# Replacements in an antibody Fv directed at plastocyanin

Target, plastocyanin: MERRAYLRTVVGASAVGLAGCLGGLAESGDYDVGMTSNAFDPPEITVSAGDTVVWRNTSSHAHSVTAYEDAIPDGADYFASGGFDDEPSARDGWTNATDGSLYQGDTYSHTFEVAGQYRYFCIPHERGGMIGTVVVE

Starting Fv, numbered sequentially along each chain: VH: EVQLVQSGAEVKKPGESLKISCKGSGYTFTKYQIGWVRQMPGKGLEWMGIIQPKNGVTRYSPSFQGQVTISADKSITTAYLQWSSLKASDTAMYYCARIDAPFAFFYWGQGTLVTVSS VL: DIVMTQTPLSSPVTLGQPASISCRSSQSLDEFTSFTYLSWLQQRPGQPPRLLIYDASKRASGVPDRFSGSGAGTDFTLKISRVEAEDVGVYYCMQAAESPYTFGGGTKVEIK

Modelled complex:
């Protein structure tokens, strides 16, 4: 369990990874990317094809994890908190109903099968620069 | 056309259980969150918590965590607020409300008055 | 928790005259976001609350244009340009920027 999270953290933060970048262990959570009040933390992680990434909202603000449909590899599955199949539907779900919201302590996960770069964002905080990257090798 | 219809007023004794309801109609129930708000006699409004009917996930105000249970039955488009053991201090008006973007309470139920006395 | 402070507590007003209600939050309600998580509710005597203003300044459907909201950050105002008899009631500001969602203490508007 923690070995999986540790390995992902080390790979994603190679310059700082061994210095205790096992995010959430002190917080008693098992997650790879935190959502602070305005940012994904870390903003970029690197994983292997077949790995599952877990996001956790570590803040008291509502967030989403929403992929940019035109910024994921060809053939990759779209991903968004709330289980949407494409970016327009994810944005509409939030705008009309706050669907896909992750509240304090909530988690979202996605398994990455296709190598490449995946860009994603938080719908309400996009203009504020709440954007992240998963690099799948 | 959006309506939230709550169950009728209740008169209870301390220690009794209670489950009150909020039935939504005129919209897709699973697309929106339902919040519960308490108003004690002569007092202001207090947010108690919310539920996402799509998946049953709840969030409570710390003041109400462990004091009440919020639930929903999406097959009958109904949200619930529940006490296992009422106290006299639970005497209040209870409202349900639908939360729309950007997190405002656009539609309100008519309220359920709960009176708890010996 | 974000504390919402409303003033005045009571606003007696002459029919046809303006009313202004202030709401101050202990933290910003629009920092790092495209939304301002501030709304205004009206509660007429014996009735459930009714949404007047959301996103700090947008009127809900069916709300007369004599109601207007303004403000940013931590400082917000609800104005009624010409108070009518039907405007009697208690007005609440509410924040939903972070859990728990919190309300101001209310402002009672009444005709003097």
């Amino acid at each position: 369990m923690e070995r999986r999270a540790y390995l992902r953290t080390v790979v994603g933060a190679s310059a700082v990874g061994l210095a205790g970048c096992l995010g959430g262990l002190a917080e008693s959570g098992d997650y790879d990317v935190g959502m602070t009040s305005n940012a994904f933390d870390p903003p970029e992680i690197t994983v292997s094809a077949g790995d599952t990434v877990v996001w956790r909202n570590t803040s008291s603000h509502a967030h989403s994890v929403t992929a940019y449909e035109d910024a994921i590899p060809d053939g990759a599955d779209y991903f968004a908190s709330g289980g949407f199949d494409d970016e327009p539907s994810a944005r509409d779900g939030w705008t009309n109903a706050t669907d896909g919201s992750l509240y304090q302590g909530d988690t979202y996960s996605h398994t990455f099968e296709v190598a490449g770069q995946y860009r994603y964002f938080c719908i309400p905080h996009e203009r504020g620069g709440m954007i992240g990257t998963v690099v799948v090798e | 056309e959006v309506q939230l219809v709550q169950s009728g007023a209740e008169v209870k004794k301390p220690g009794e259980s209670l489950k009150i309801s909020c039935k939504g109609s005129g919209y897709t129930f699973t697309k929106y969150q339902i919040g519960w708000v308490r108003q004690m006699p002569g007092k202001g409004l207090e947010w108690m918590g919310i539920i996402q009917p799509k998946n049953g996930v709840t969030r409570y105000s710390p003041s109400f965590q462990g004091q009440v249970t919020i639930s929903a039955d999406k097959s009958i488009t109904t949200a619930y607020l529940q006490w296992s053991s009422l106290k006299a201090s639970d005497t209040a008006m209870y409202y349900c409300a639908r939360i729309d973007a950007p997190f405002a309470f656009f539609y309100w139920g008519q309220g359920t008055l709960v009176t708890v006395s010996s | 928790d974000i504390v919402m402070t409303q003033t005045p507590l009571s606003s007696p007003v002459t029919l046809g005259q303006p009313a202004s209600i202030s709401c101050r939050s202990s933290q910003s309600l629009d920092e790092f976001t495209s939304f301002t998580y501030l709304s205004w509710l009206q509660q007429r005597p014996g009735q459930p609350p009714r949404l007047l203003i959301y996103d700090a300044s947008k009127r809900a459907s069916g709300v007369p244009d004599r109601f207007s909201g303004s403000g940013a950050g931590t400082d917000f105002t609800l104005k009624i340009s010409r108070v009518e008899a039907e405007d009697v009631g208690v007005y609440y500001c509410m924040q939903a920027a972070e859990s728990p969602y919190t309300f101001g203490g209310g402002t009672k508007v009444e005709i003097k």

All structures and binding outcomes described here come from computation, not from experiment.

## Heavy-chain Lys54→Arg

In the starting Fv, the first reference, heavy-chain Lys54 forms a salt bridge with target Asp99 and hydrogen-bonds to the backbone of target Gly82. With Lys54→Arg, the mutant is predicted to grip the target less well and is dropped. No reliable pose emerges. Since the charge is conserved, the bulkier guanidinium group may fit poorly here.

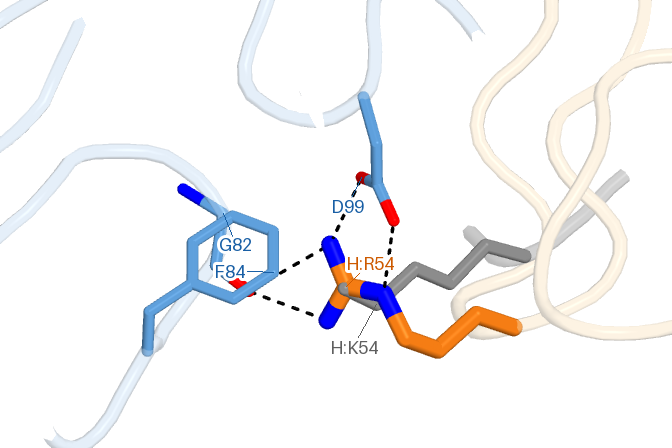
Heavy-chain Lys54→Arg, with the old side chain in gray, the new one in orange, and target Gly82, Phe84 and Asp99 in blue. In every panel, a dashed line is a polar contact in that particular model; the description keeps to bonds found in a majority of the models.

## Light-chain Phe35→Gly

Light-chain Phe35, in CDR-L1, rests against target Pro124. Carrying glycine instead, the Fv forms a modelled interaction weaker than that of the reference, which stays. The mutant cannot be placed confidently; losing the ring probably removes nonpolar packing and loosens the loop.

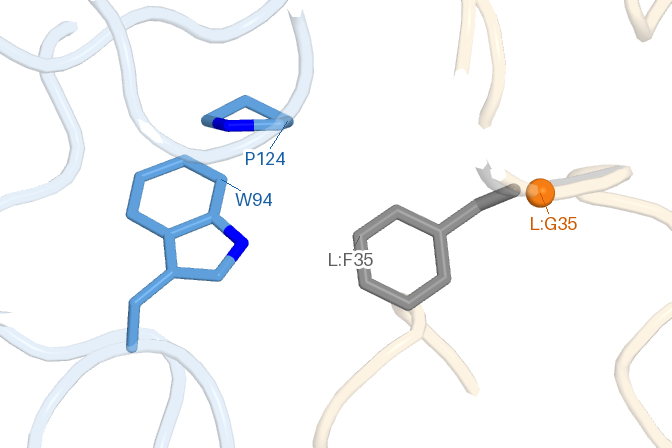
Light-chain Phe35→Gly beside target Trp94 and Pro124.

## Light-chain Ala97→Gly

Light-chain Ala97, in CDR-L3, hydrogen-bonds through its backbone to target His61. Predicted affinity after Ala97→Gly stands level with that of the reference, so alanine remains. Glycine makes the same bond, suggesting that the methyl group contributes little.

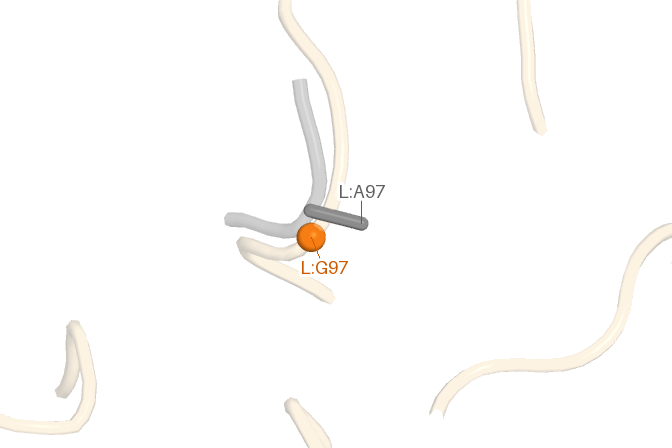
Light-chain Ala97→Gly, with no target residue near enough to draw.

## Heavy-chain Phe103→Val/light-chain Glu98→Asp

Heavy-chain Phe103, in CDR-H3, nestles among target Ala62, Trp94, Thr98 and Tyr103, while light-chain Glu98 touches and hydrogen-bonds to target Ser60. Weaker binding is computed for Phe103→Val/Glu98→Asp, and the pair is discarded. The pose is uncertain. Valine seems too small to fill the ring's place, although the shorter acid could also be responsible.

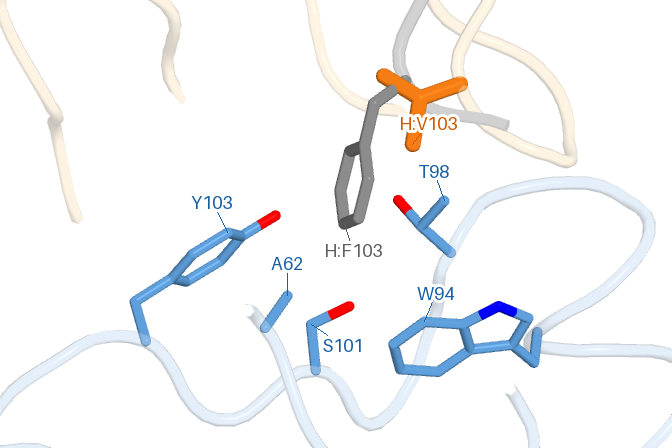
Heavy-chain Phe103→Val among target Ala62, Trp94, Thr98, Ser101 and Tyr103.

## Heavy-chain Gln52→Lys/light-chain Glu98→Ala

Heavy-chain Gln52, in CDR-H2, lies against target Tyr103, and light-chain Glu98 bonds to target Ser60. With Gln52→Lys/Glu98→Ala, the mutant is expected to grip the target better and becomes the reference.

Lys52 keeps the tyrosine contact, adding a salt bridge to target Asp106 and a hydrogen bond to the backbone of target Ser101. Ala98 loses the bond to Ser60 but still touches it. Elsewhere, heavy-chain Lys31 meets target Ala97, and the light-chain Thr33 backbone bonds to target Arg127. The new charge pair plausibly helps, but neither replacement is tested alone.

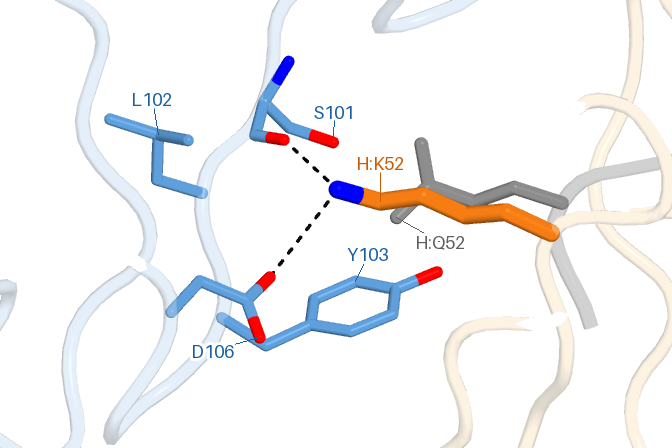
Heavy-chain Gln52→Lys with target Ser101, Leu102, Tyr103 and Asp106.

## Light-chain Phe32→Gly

Light-chain Phe32, in CDR-L1, leans on target Asn38. Carrying Phe32→Gly, the Fv makes a weaker predicted interaction than the reference, and phenylalanine is retained. Glycine gains a backbone-to-backbone bond with target Gly128, while light-chain Thr33 trades its bond to the target Pro124 backbone for contact with target His125. The ring may both supply packing and hold its neighbour in position.

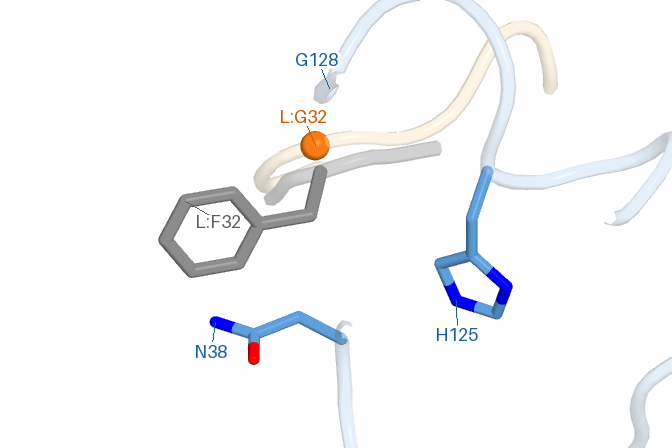
Light-chain Phe32→Gly near target Asn38, His125 and Gly128.

## Light-chain Thr33→Lys

Light-chain Thr33 hydrogen-bonds to the backbone of target Pro124 and, through its own backbone, to target Arg127. Computed affinity after Thr33→Lys falls far below that of the reference, and the mutant is dropped. No trustworthy pose is obtained. A long cation probably cannot reproduce threonine's short hydroxyl bond and may be repelled by Arg127.

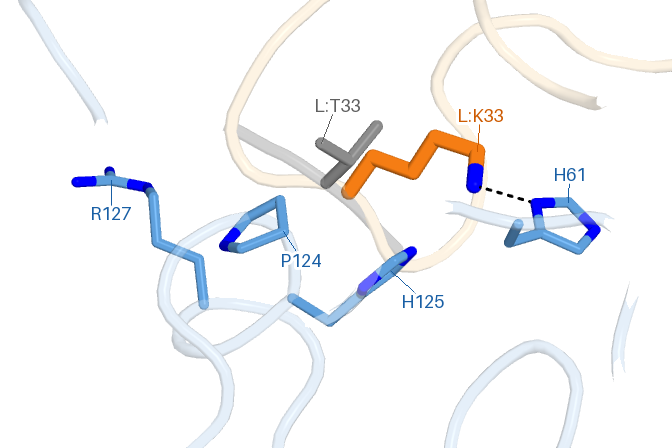
Light-chain Thr33→Lys with target His61, Pro124, His125 and Arg127.

## Light-chain Thr33→His/Tyr37→Trp

This mutant replaces the same threonine together with light-chain Tyr37, which only grazes target Trp94 and Pro124. Much weaker binding is computed for Thr33→His/Tyr37→Trp, leaving the reference unchanged. The new contacts cannot be assigned reliably. As with lysine, loss of the small hydroxyl side chain is a likely cause, though crowding by tryptophan may contribute.

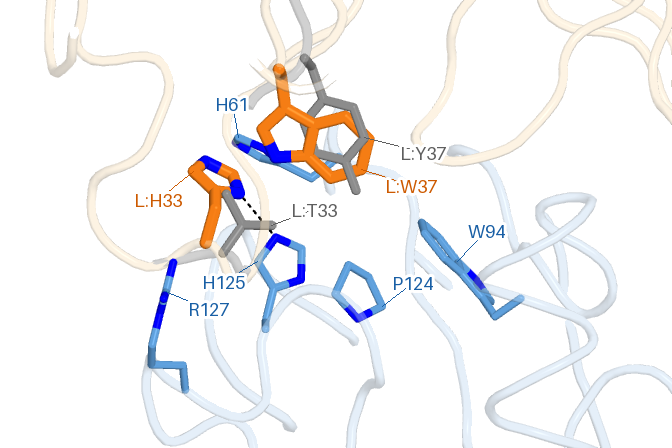
Light-chain Thr33→His/Tyr37→Trp with target His61, Trp94, Pro124, His125 and Arg127.

## Light-chain Ala97→Thr

In the current reference, light-chain Ala97 only brushes target Ser60 and His61. With Ala97→Thr, the mutant is predicted to grip about equally well and is not adopted. Threonine's contacts are just as marginal, and light-chain Thr33 loses its backbone bond to target Arg127. As glycine also suggests, this position seems indifferent among small side chains.

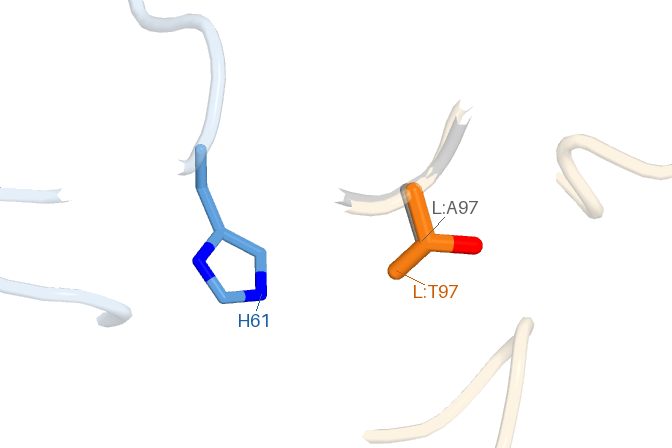
Light-chain Ala97→Thr beside target His61.

## Heavy-chain Pro102→Ala/light-chain Phe35→Tyr

Heavy-chain Pro102, in CDR-H3, scarcely reaches target Thr98, while light-chain Phe35 now lies against target Trp94 and Pro124. Carrying Pro102→Ala/Phe35→Tyr, the Fv forms a stronger modelled interaction than the reference and replaces it.

Both new residues keep the old contacts. Elsewhere, heavy-chain Gln33 bonds to target Ser101, heavy-chain Phe103 touches that serine, and light-chain Tyr101 meets target Tyr103. Heavy-chain Ala101 leaves target Thr95, and light-chain Thr33 loses its bond to target Arg127. The loops may settle more favorably, but the gain cannot be assigned to either replacement.

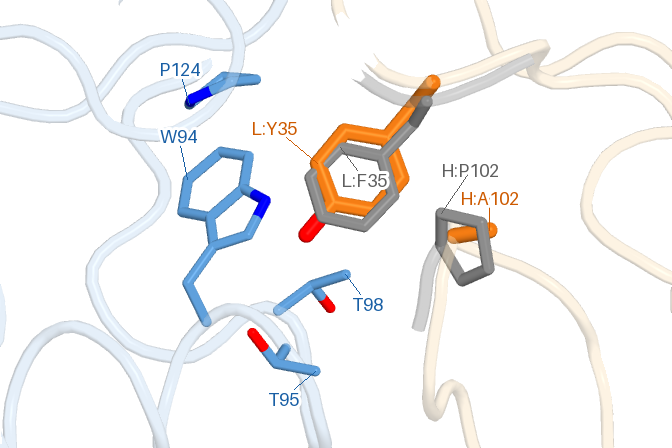
Heavy-chain Pro102→Ala/light-chain Phe35→Tyr with target Trp94, Thr95, Thr98 and Pro124.

## Heavy-chain Gln33→Val/Asp100→Thr

Heavy-chain Gln33, in CDR-H1, hydrogen-bonds to target Thr98, Ser101 and Tyr103, and the heavy-chain Asp100 backbone bonds to the same threonine. Expected affinity after Gln33→Val/Asp100→Thr is level with that of the reference, which is kept.

Valine retains only packing against Tyr103, and heavy-chain Lys31 and Lys54 lose their contacts. However, Thr100 makes an additional backbone bond with Thr98, and light-chain Tyr37 bonds to target Trp94. These gains may offset the losses.

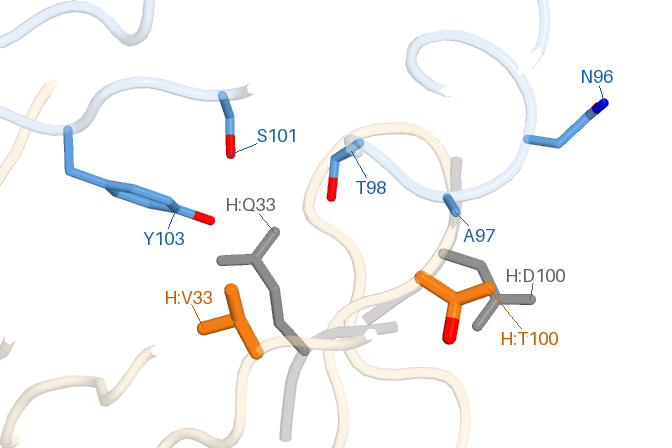
Heavy-chain Gln33→Val/Asp100→Thr with target Asn96, Ala97, Thr98, Ser101 and Tyr103.

## Heavy-chain Lys31→Arg/Lys52→Met

Heavy-chain Lys31 touches target Ala97, and heavy-chain Lys52 engages target Ser101, Tyr103 and Asp106. Essentially unaltered binding is computed for Lys31→Arg/Lys52→Met, so both lysines stay. Arg31 merely skims target Ala97 and Asp99. Met52 packs against Ser101 and Tyr103 without polar bonds, and heavy-chain Gln33 loses its bond to Ser101. Heavy-chain Arg59 takes over the salt bridge to Asp106, which may compensate.

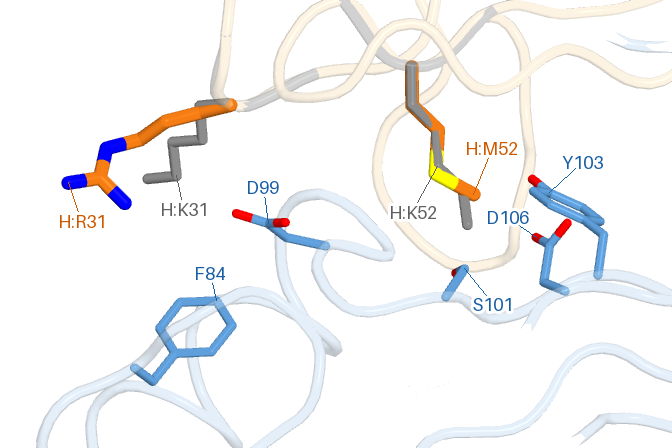
Heavy-chain Lys31→Arg/Lys52→Met, with the old binder superposed on the new pose, near target Phe84, Asp99, Ser101, Tyr103 and Asp106.

## Light-chain Tyr101→Trp

Light-chain Tyr101, in CDR-L3, sits against target Tyr103. With Tyr101→Trp, the mutant is predicted to grip more tightly and becomes the reference. Tryptophan has the same partner, so the contacts alone do not explain the gain; its larger ring may cover the tyrosine more fully.

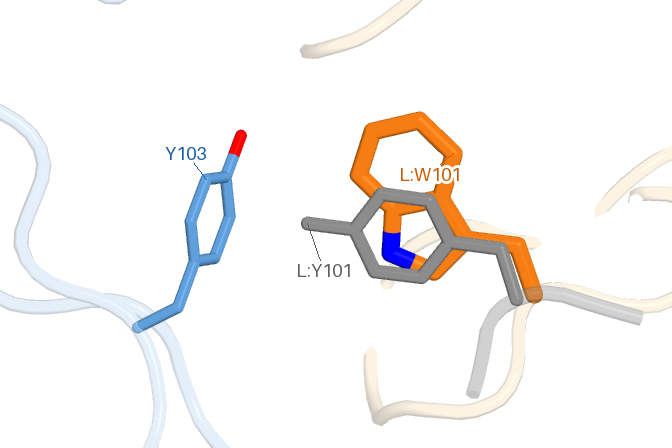
Light-chain Tyr101→Trp beside target Tyr103.

## Heavy-chain Arg59→Ile

Heavy-chain Arg59, in CDR-H2, hydrogen-bonds to the backbone of target Gln104. Carrying Arg59→Ile, the Fv forms a computed interaction stronger than that of the reference, and the replacement is kept. Isoleucine gives up the bond and packs against target Tyr103. Nonpolar burial there is probably worth more than a bond from a flexible, charged side chain.

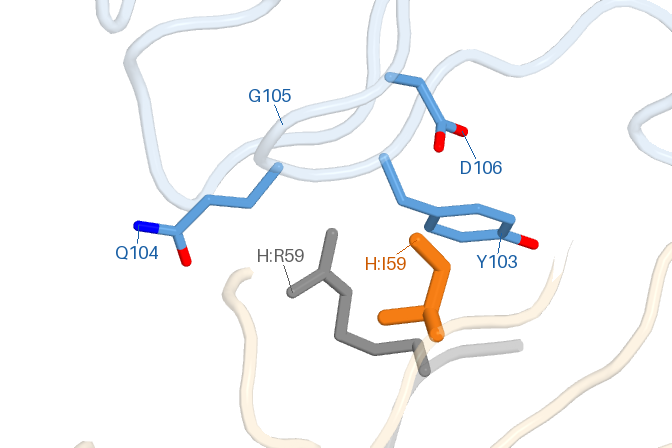
Heavy-chain Arg59→Ile with target Tyr103, Gln104, Gly105 and Asp106.

## Heavy-chain Gln52→Lys/Arg59→Ile/Pro102→Ala with light-chain Phe35→Tyr/Glu98→Ala/Tyr101→Trp

The best design combines these six replacements. Its interface is modelled with confidence, and its predicted binding is far better than that of the starting Fv.

Final sequence: VH: EVQLVQSGAEVKKPGESLKISCKGSGYTFTKYQIGWVRQMPGKGLEWMGIIKPKNGVTIYSPSFQGQVTISADKSITTAYLQWSSLKASDTAMYYCARIDAAFAFFYWGQGTLVTVSS VL: DIVMTQTPLSSPVTLGQPASISCRSSQSLDEFTSYTYLSWLQQRPGQPPRLLIYDASKRASGVPDRFSGSGAGTDFTLKISRVEAEDVGVYYCMQAAASPWTFGGGTKVEIK

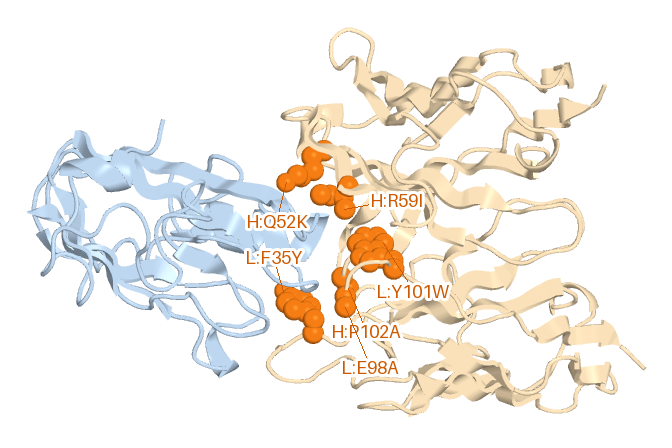
The final complex, with plastocyanin in pale blue, the Fv in pale orange and side chains that differ from the start as orange spheres.

The predictions favor surrounding target Tyr103 with aromatic and aliphatic side chains: light-chain Trp101 and heavy-chain Ile50, Ile59 and Phe103, the last also reaching target Trp94. In CDR-L1, they favor rings at positions 32 and 35 and a small hydroxyl side chain, Thr33, bonded to the backbone of target Pro124. Heavy-chain Lys52 and Lys54 pair with target Asp106 and Asp99, although either bridge can apparently be traded for other contacts. Light-chain position 97 tolerates glycine, alanine or threonine.

The predictions disfavor glycine in place of either CDR-L1 ring, arginine at heavy-chain position 54 and, less certainly, shrinking heavy-chain Phe103. The largest predicted losses come in the two mutants that put a bulkier residue at light-chain position 33.